A minibinder for an autophagy-related protein from Brachionus

The binder covered an exposed strand on this autophagy-related protein, together with the helices and loops on either side. That surface mixed hydrophobic side chains with polar and charged ones. The structures were computed, and every outcome came from comparing predicted interfaces, with nothing measured.

Target: MRIEYKEKNSLEKRLRDSQELLKKYPDRVPIVLEKRKNRSWNPFHHETNGLIELKNNKFLAPKDLTVGQFFHIVRKNLNLRPDEALYFFINNKMPLLTASLGSIYREEHDQDQFLYVLYSQEETFG

Starting binder, 63 residues: VPPFAPFGYSRDDLREIARQAREGLDPSGRYLVAYQSPERSDGIPVVHALTPAEFAELEAEVR

This is the structural model for those sequences.
Amino acid sequence: MRIEYKEKNSLEKRLRDSQELLKKYPDRVPIVLEKRKNRSWNPFHHETNGLIELKNNKFLAPKDLTVGQFFHIVRKNLNLRPDEALYFFINNKMPLLTASLGSIYREEHDQDQFLYVLYSQEETFG
Amino acid sequence: VPPFAPFGYSRDDLREIARQAREGLDPSGRYLVAYQSPERSDGIPVVHALTPAEFAELEAEVR
């Protein structure tokens, strides 16, 4: 899985970034939100990107916020119409919408102490 | 306003947060908004989930 923030930044830098946020905002979960990059080529699926990627790829969210609540905020920030699909992936799995971000963070955070959330308009490769 | 005191938002920031949160009522009964961090240069969105009481206090403050 390709994550641009990890490709462009050393582990040491990513740890400095996350630890600064955790120290400044101890009641928040630091999230890196990126568009999922499809590794499979599909000549009938044009990746001209009619949708704008989010300008900010980091969020600070309350620990008691559910995945479903965060999903709603992301849809709003992407200006998605109700009929447009959106899917989340955390460590290559679709998270339970009822789970809190704090509980997911404890189990699924990266070694750099960020929680990586990938979004896609396609359900997955399968 | 108590839920925002650690962030040090300006009155203009609080007014905009209230404006956006008003349209962000979730089925759980909370008002959801993502708003920039107080350090404007980094612009990291901070998610706020306000109870109805917290939202009412915010609206009273910015009125």
């Amino acid at each position: 899985m390709r994550i641009e923030y990890k490709e462009k930044n050393s582990l040491e830098k990513r740890l400095r970034d996350s630890q600064e946020l955790l120290k400044k905002y101890p009641d928040r979960v630091p999230i890196v939100l990126e568009k999922r990059k499809n590794r499979s080529w599909n000549p009938f699926h044009h990746e001209t990107n009619g949708l704008i990627e989010l300008k900010n790829n980091k969020f600070l969210a309350p620990k008691d916020l559910t995945v479903g609540q965060f999903f709603h905020i992301v849809r709003k920030n992407l200006n998605l119409r109700p009929d447009e699909a959106l899917y989340f992936f955390i460590n290559n799995k679709m998270p339970l919408l009822t789970a809190s971000l704090g509980s997911i963070y404890r189990e699924e955070h990266d070694q750099d102490q960020f929680l990586y959330v990938l979004y896609s308009q396609e359900e997955t490769f399968g | 306003v108590p839920p925002f005191a650690p962030f040090g938002y300006s009155r203009d920031d609080l007014r905009e947060i209230a404006r956006q949160a008003r349209e962000g009522l979730d089925p759980s009964g909370r008002y959801l908004v993502a708003y920039q961090s107080p350090e404007r240069s980094d612009g990291i969105p901070v998610v706020h989930a306000l109870t109805p009481a917290e939202f009412a206090e915010l609206e009273a403050e910015v009125r």

The binder's second strand, P45 to H48, paired with the target strand around L60, and binder I44 lay against target L21, K58, F59 and L60. Binder L32 rested on the helix bearing target Q69 and I73. Each design added swaps to the working design, the best so far, and was compared with it.

Design 1. E23I ranked far worse. Binder E23, in the second helix, had only grazed target K76, yet with isoleucine there the complex could not be modelled confidently. So faint a contact did not explain the drop.

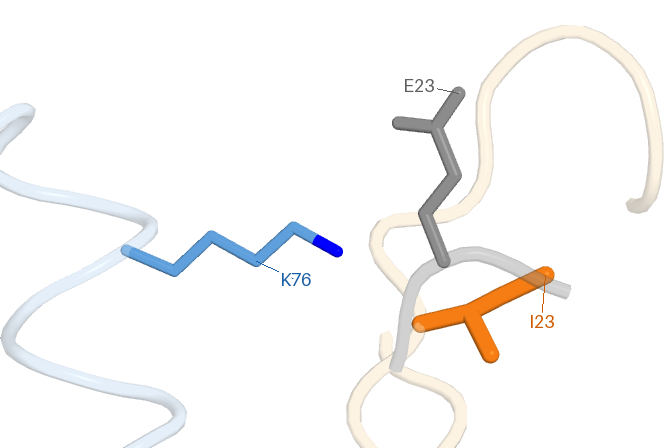
E23I near target K76, overlaid on the earlier pose, with the old side chain gray, the new one orange and target residues blue. In every panel, a dashed line is a polar contact in that particular model; the text follows the consensus of the predictions, so the two can differ.

Design 2. R30L left the ranking about where it was. The binder loop gave up a salt bridge to target D64, and the leucine merely brushed target Q69. The bridge was apparently dispensable, as exposed ion pairs often are.

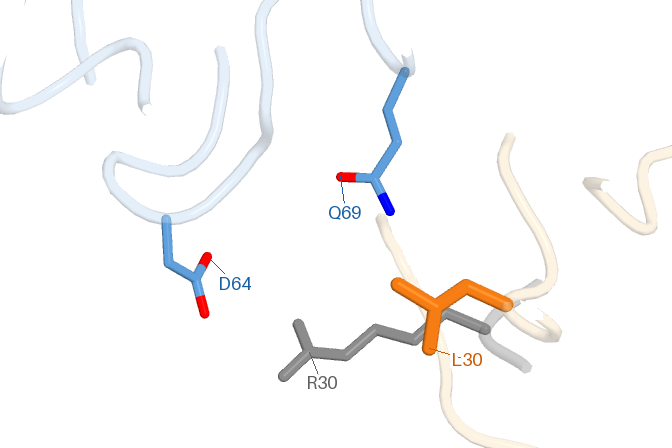
R30L with target D64 and Q69.

Design 3. V46N was predicted to weaken binding sharply. The valine, in the binder's pairing strand, had packed against target L60, while the variant had no reliable placement. Asparagine is more polar and less suited to strands, and either property may have mattered.

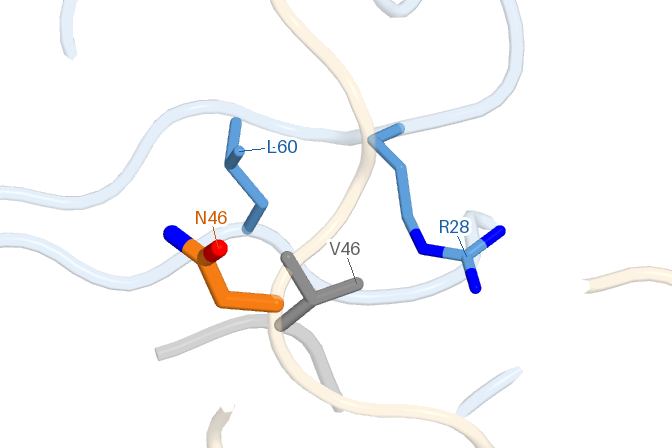
V46N overlaid on the earlier pose, with target R28 and L60.

Design 4. G24E+L32N ranked much worse, and its binding arrangement was uncertain. Binder G24, in a loop, had scarcely reached target K76, whereas L32 had covered target Q69 and I73. Losing that hydrophobic cover was a plausible cause, but the two swaps could not be separated.

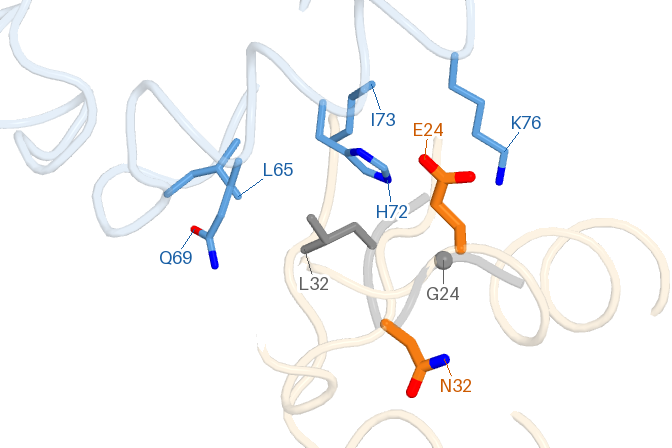
G24E+L32N overlaid on the earlier pose, with target L65, Q69, H72, I73 and K76.

Design 5. Q20L made no real difference to the ranking. Glutamine and leucine alike only skimmed target K76 from the binder's second helix, so the added hydrophobic surface seemed to have little to bury itself against.

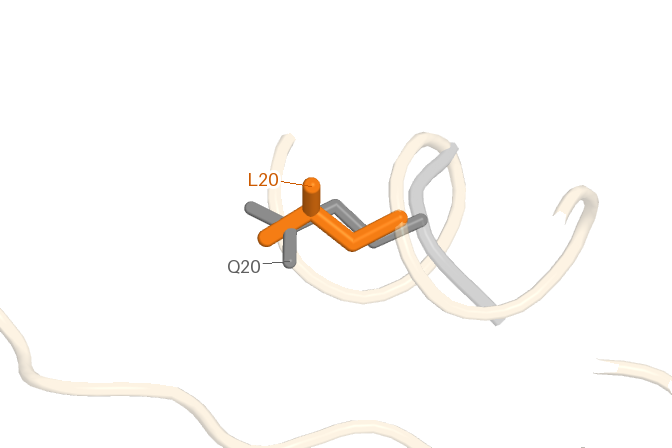
Q20L, with no target residue close enough to draw.

Design 6. With V46T, predicted binding held steady. Threonine packed against target L60 as valine had. Both branch at the beta carbon and suit strands, so the contrast with asparagine suggested that shape mattered here and some polarity was tolerable.

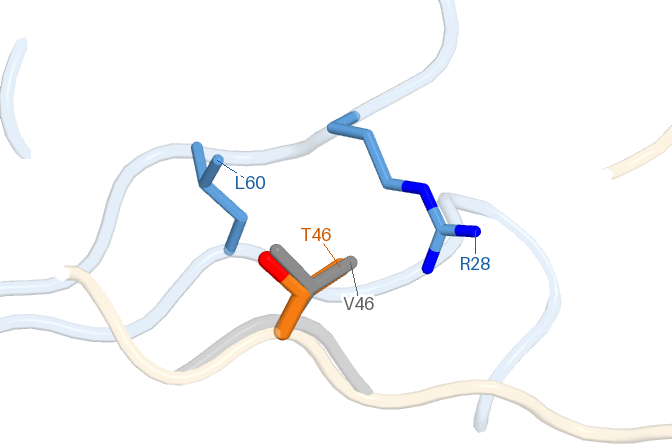
V46T with target R28 and L60.

Design 7. S28L ranked about level. This binder loop position traded a hydrogen bond to target Q69 for packing against the same residue, and one contact seemed about as useful as the other.

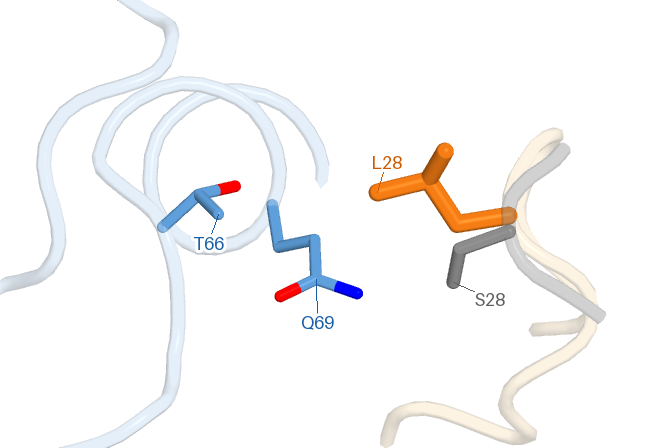
S28L with target T66 and Q69.

Design 8. L32K was predicted to weaken binding greatly. From the binder's first strand, lysine still lay against target Q69 and I73, and it added packing and a hydrogen bond with target H72. Those gains probably could not pay for putting a charge beside hydrophobic I73.

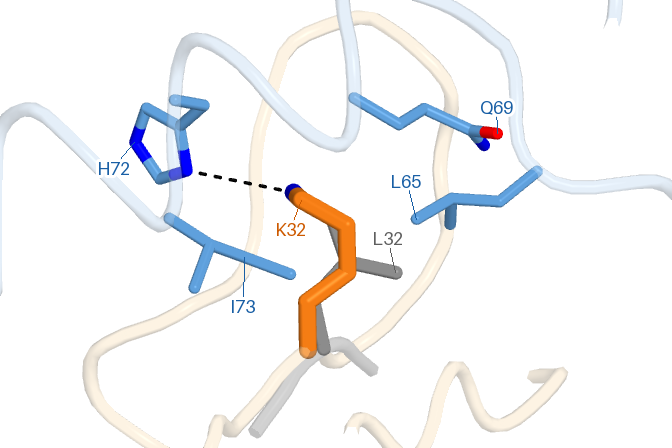
L32K with target L65, Q69, H72 and I73.

Design 9. E23P had little effect on the ranking. The binder's glancing contact with target K76 disappeared, so the glutamate was evidently not needed. Why this helix position accepted proline but not isoleucine remained unexplained.

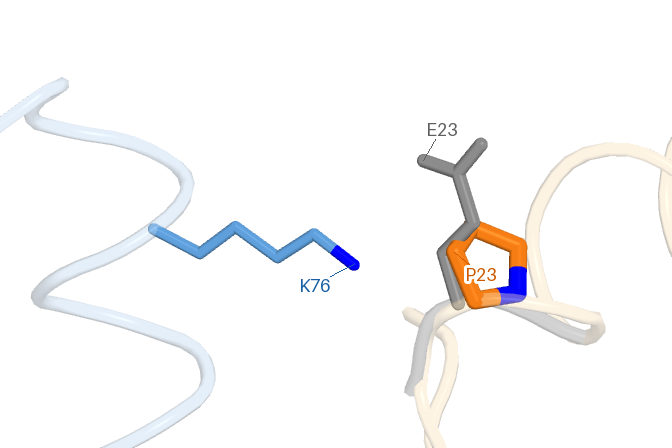
E23P with target K76.

Design 10. F4L+S37E ranked better and became the working design. Binder position 4, in the first helix, had no lasting target contact before or after. S37, in a loop, had none either, but glutamate formed a salt bridge with target K24 and both hydrogen-bonded to and packed against target Y25. That made S37E the likelier contributor, although neither swap was tried alone.

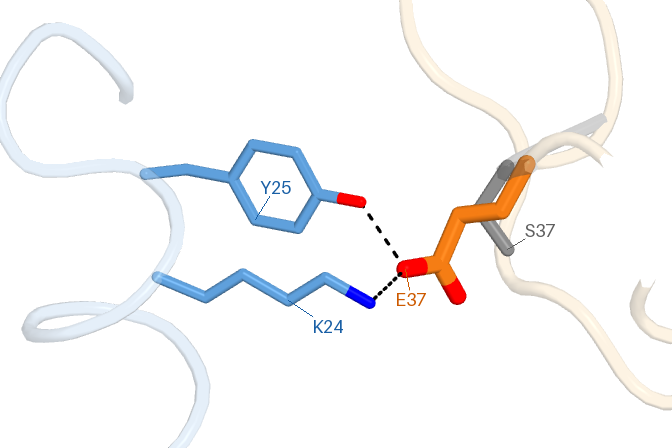
S37E with target K24 and Y25.

Design 11. A34G ranked worse. The alanine, in the binder's first strand, had lightly touched target F59, I73 and N77, and glycine kept only a trace of the I73 contact. Removing the methyl may have left a small gap or loosened the strand in this version of the binder.

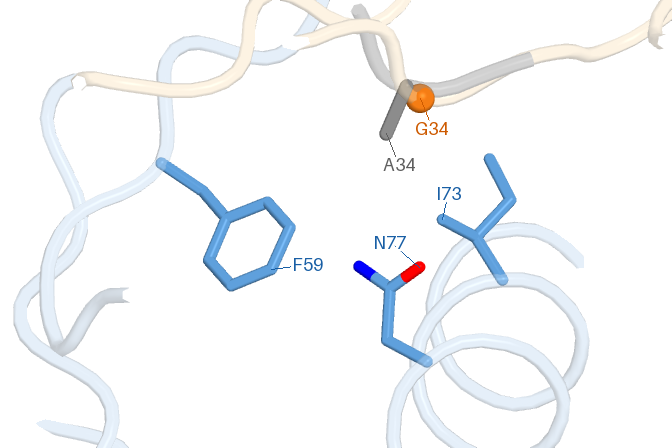
A34G with target F59, I73 and N77.

Design 12. G24D left predicted binding essentially unchanged. Where glycine had hardly met target K76, aspartate formed a salt bridge with it, plus a hydrogen bond and packing with target H72. These contacts brought no net benefit, but tolerance of an acid here cast more suspicion on L32N in design 4.

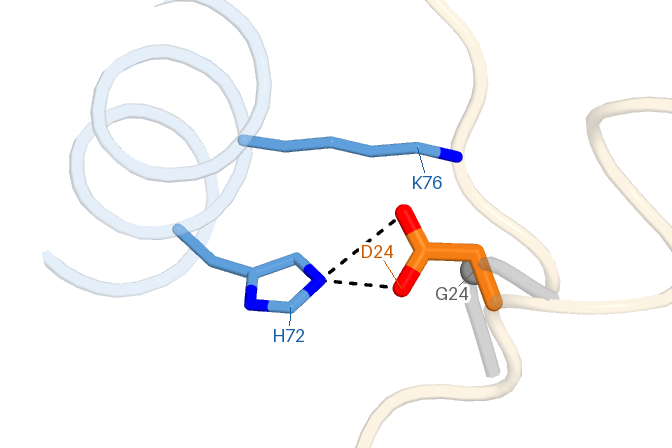
G24D with target H72 and K76.

Design 13. I44F ranked far worse. Phenylalanine kept this binder loop position's contacts with target L21, K58, F59 and L60 and also reached target F114. However, binder E37 lost its hold on target K24 and Y25. The ring may have been too bulky to enter without disturbing the surrounding fit.

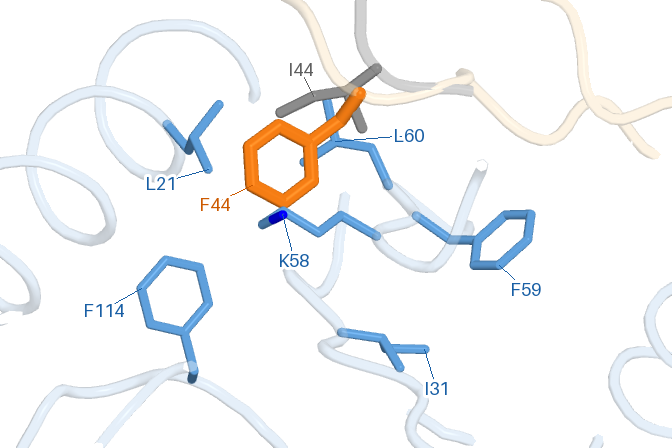
I44F with target L21, I31, K58, F59, L60 and F114.

Design 14. For V46Y+V47Q, predicted binding weakened steeply, and no dependable complex emerged. Binder V46 had packed on target L60. V47 had made backbone hydrogen bonds with target R28 and L60 while nestling against A61, P62 and I73. Larger, more polar side chains probably disrupted the strand pairing, though neither swap could be blamed individually.

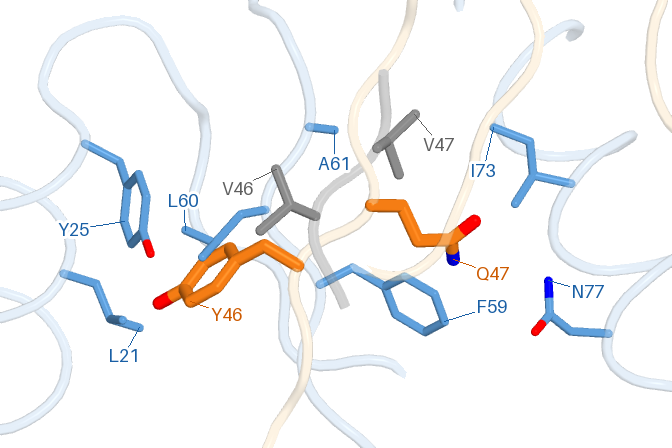
V46Y+V47Q overlaid on the earlier pose, with target L21, Y25, F59, L60, A61, I73 and N77.

Design 15. P45D was predicted to strengthen binding and was carried forward. Proline, in the binder's pairing strand, had packed against target N56 and F59 and formed a backbone hydrogen bond with L60. Aspartate kept all of this and added a hydrogen bond to N56 and a backbone bond to K58. Proline lacks an amide hydrogen, so replacing it probably let the pairing extend.

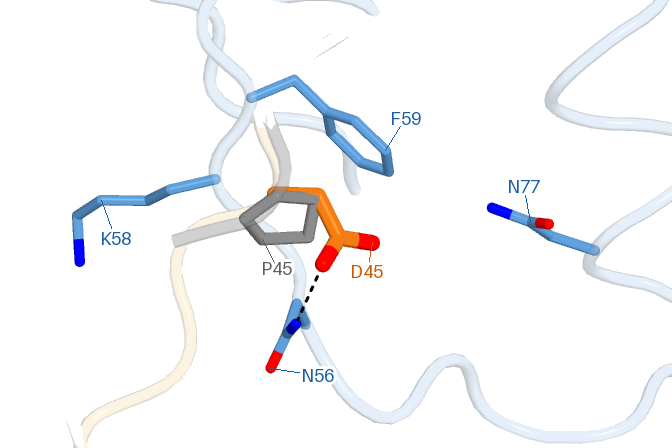
P45D with target N56, K58, F59 and N77.

Design 16. D45W ranked better again and became the working design. Tryptophan retained the backbone bonds to target K58 and L60, packed against F59 and hydrogen-bonded to the backbone of N56. Its broad ring probably covered F59 better than aspartate could. The gain came even though binder E37 lost its salt bridge and hydrogen bond, and binder Q20 lost a backbone hydrogen bond to target K76.

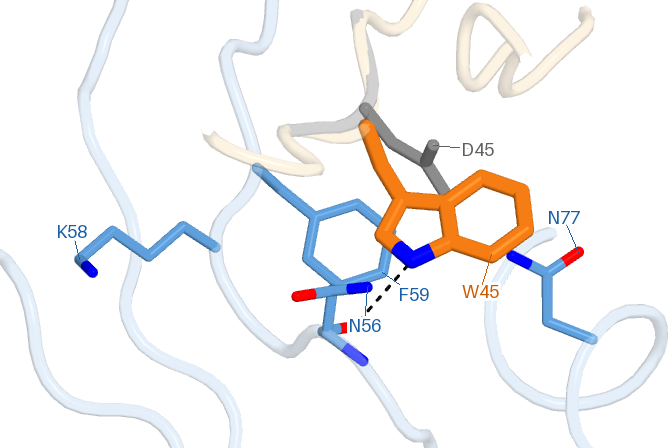
D45W with target N56, K58, F59 and N77.

Design 17. A34G+W45D ranked much worse. The binder shifted on the target, G34 made no lasting contact, and D45 only brushed target N56 and K58, without the backbone bonds or F59 packing. Aspartate had held the pairing when A34 was present, so trimming both side chains near F59 may have removed too much support.

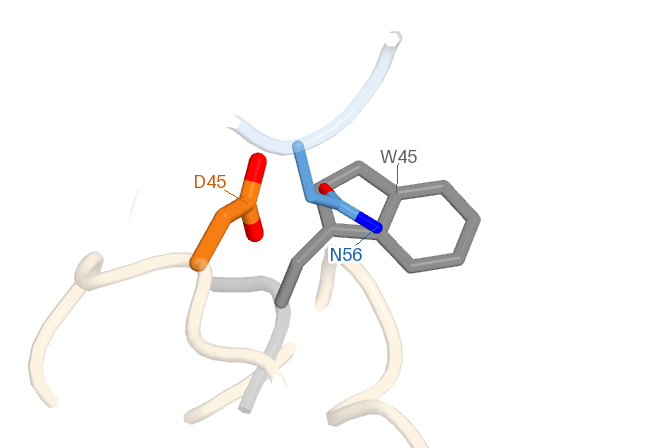
W45D with target N56, the old binder overlaid on the new pose.

Design 18. A34V was predicted to weaken binding. Valine turned the alanine's light touches into packing against target F59 and I73, and binder W45 now packed against target N56. The branched side chain may have crowded a space better suited to something small.

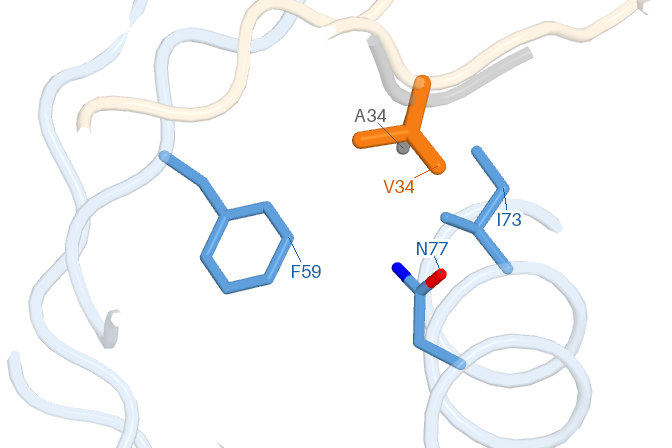
A34V with target F59, I73 and N77.

Design 19. A34G alone ranked about the same as the working design. As in design 11, glycine kept just a faint contact with target I73. This time the binder had W45, whose packing on target F59 may have made up for the missing methyl.

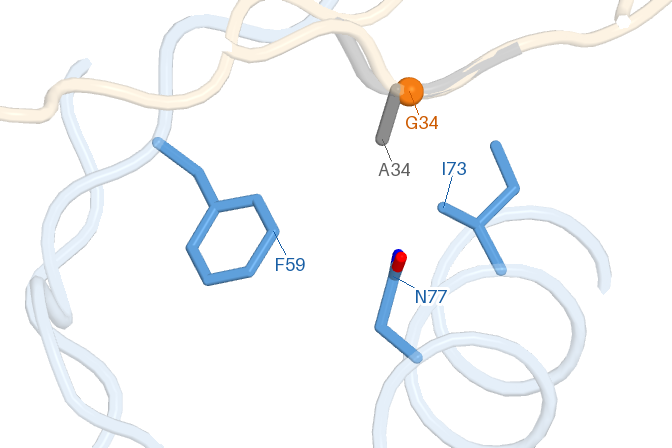
A34G with target F59, I73 and N77.

The best overall was design 16, which carried F4L+S37E+P45W relative to the start. It ranked far better than the starting binder, and its interface was predicted with confidence.

Final binder: VPPLAPFGYSRDDLREIARQAREGLDPSGRYLVAYQEPERSDGIWVVHALTPAEFAELEAEVR

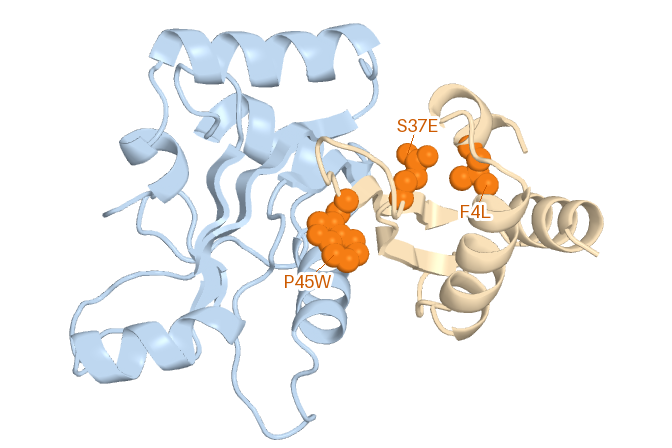
The final complex, with the target pale blue, the binder pale orange and side chains that differ from the start as orange spheres.

For this target, the predictions favored a binder strand paired with target K58 and L60 and supported by well-fitted hydrophobic side chains. Binder position 45 did best with a free backbone amide and a large aromatic ring against target F59. Position 44 preferred isoleucine to phenylalanine, and position 46 accepted the compact, branched valine or threonine. Valine at 47 sat against target A61, P62 and I73, although it was never changed alone. On the binder's first strand, the predictions favored leucine at 32 over target I73 and alanine at 34, with glycine tolerated only alongside W45.

Around the rim, polar contacts could often be traded with little predicted effect. Glutamate at binder position 37 may have helped, but its bonds to target K24 and Y25 did not persist in the best design. The predictions argued against a charge at binder position 32, extra bulk at 34 or 44, asparagine at 46 and, for unclear reasons, isoleucine at 23.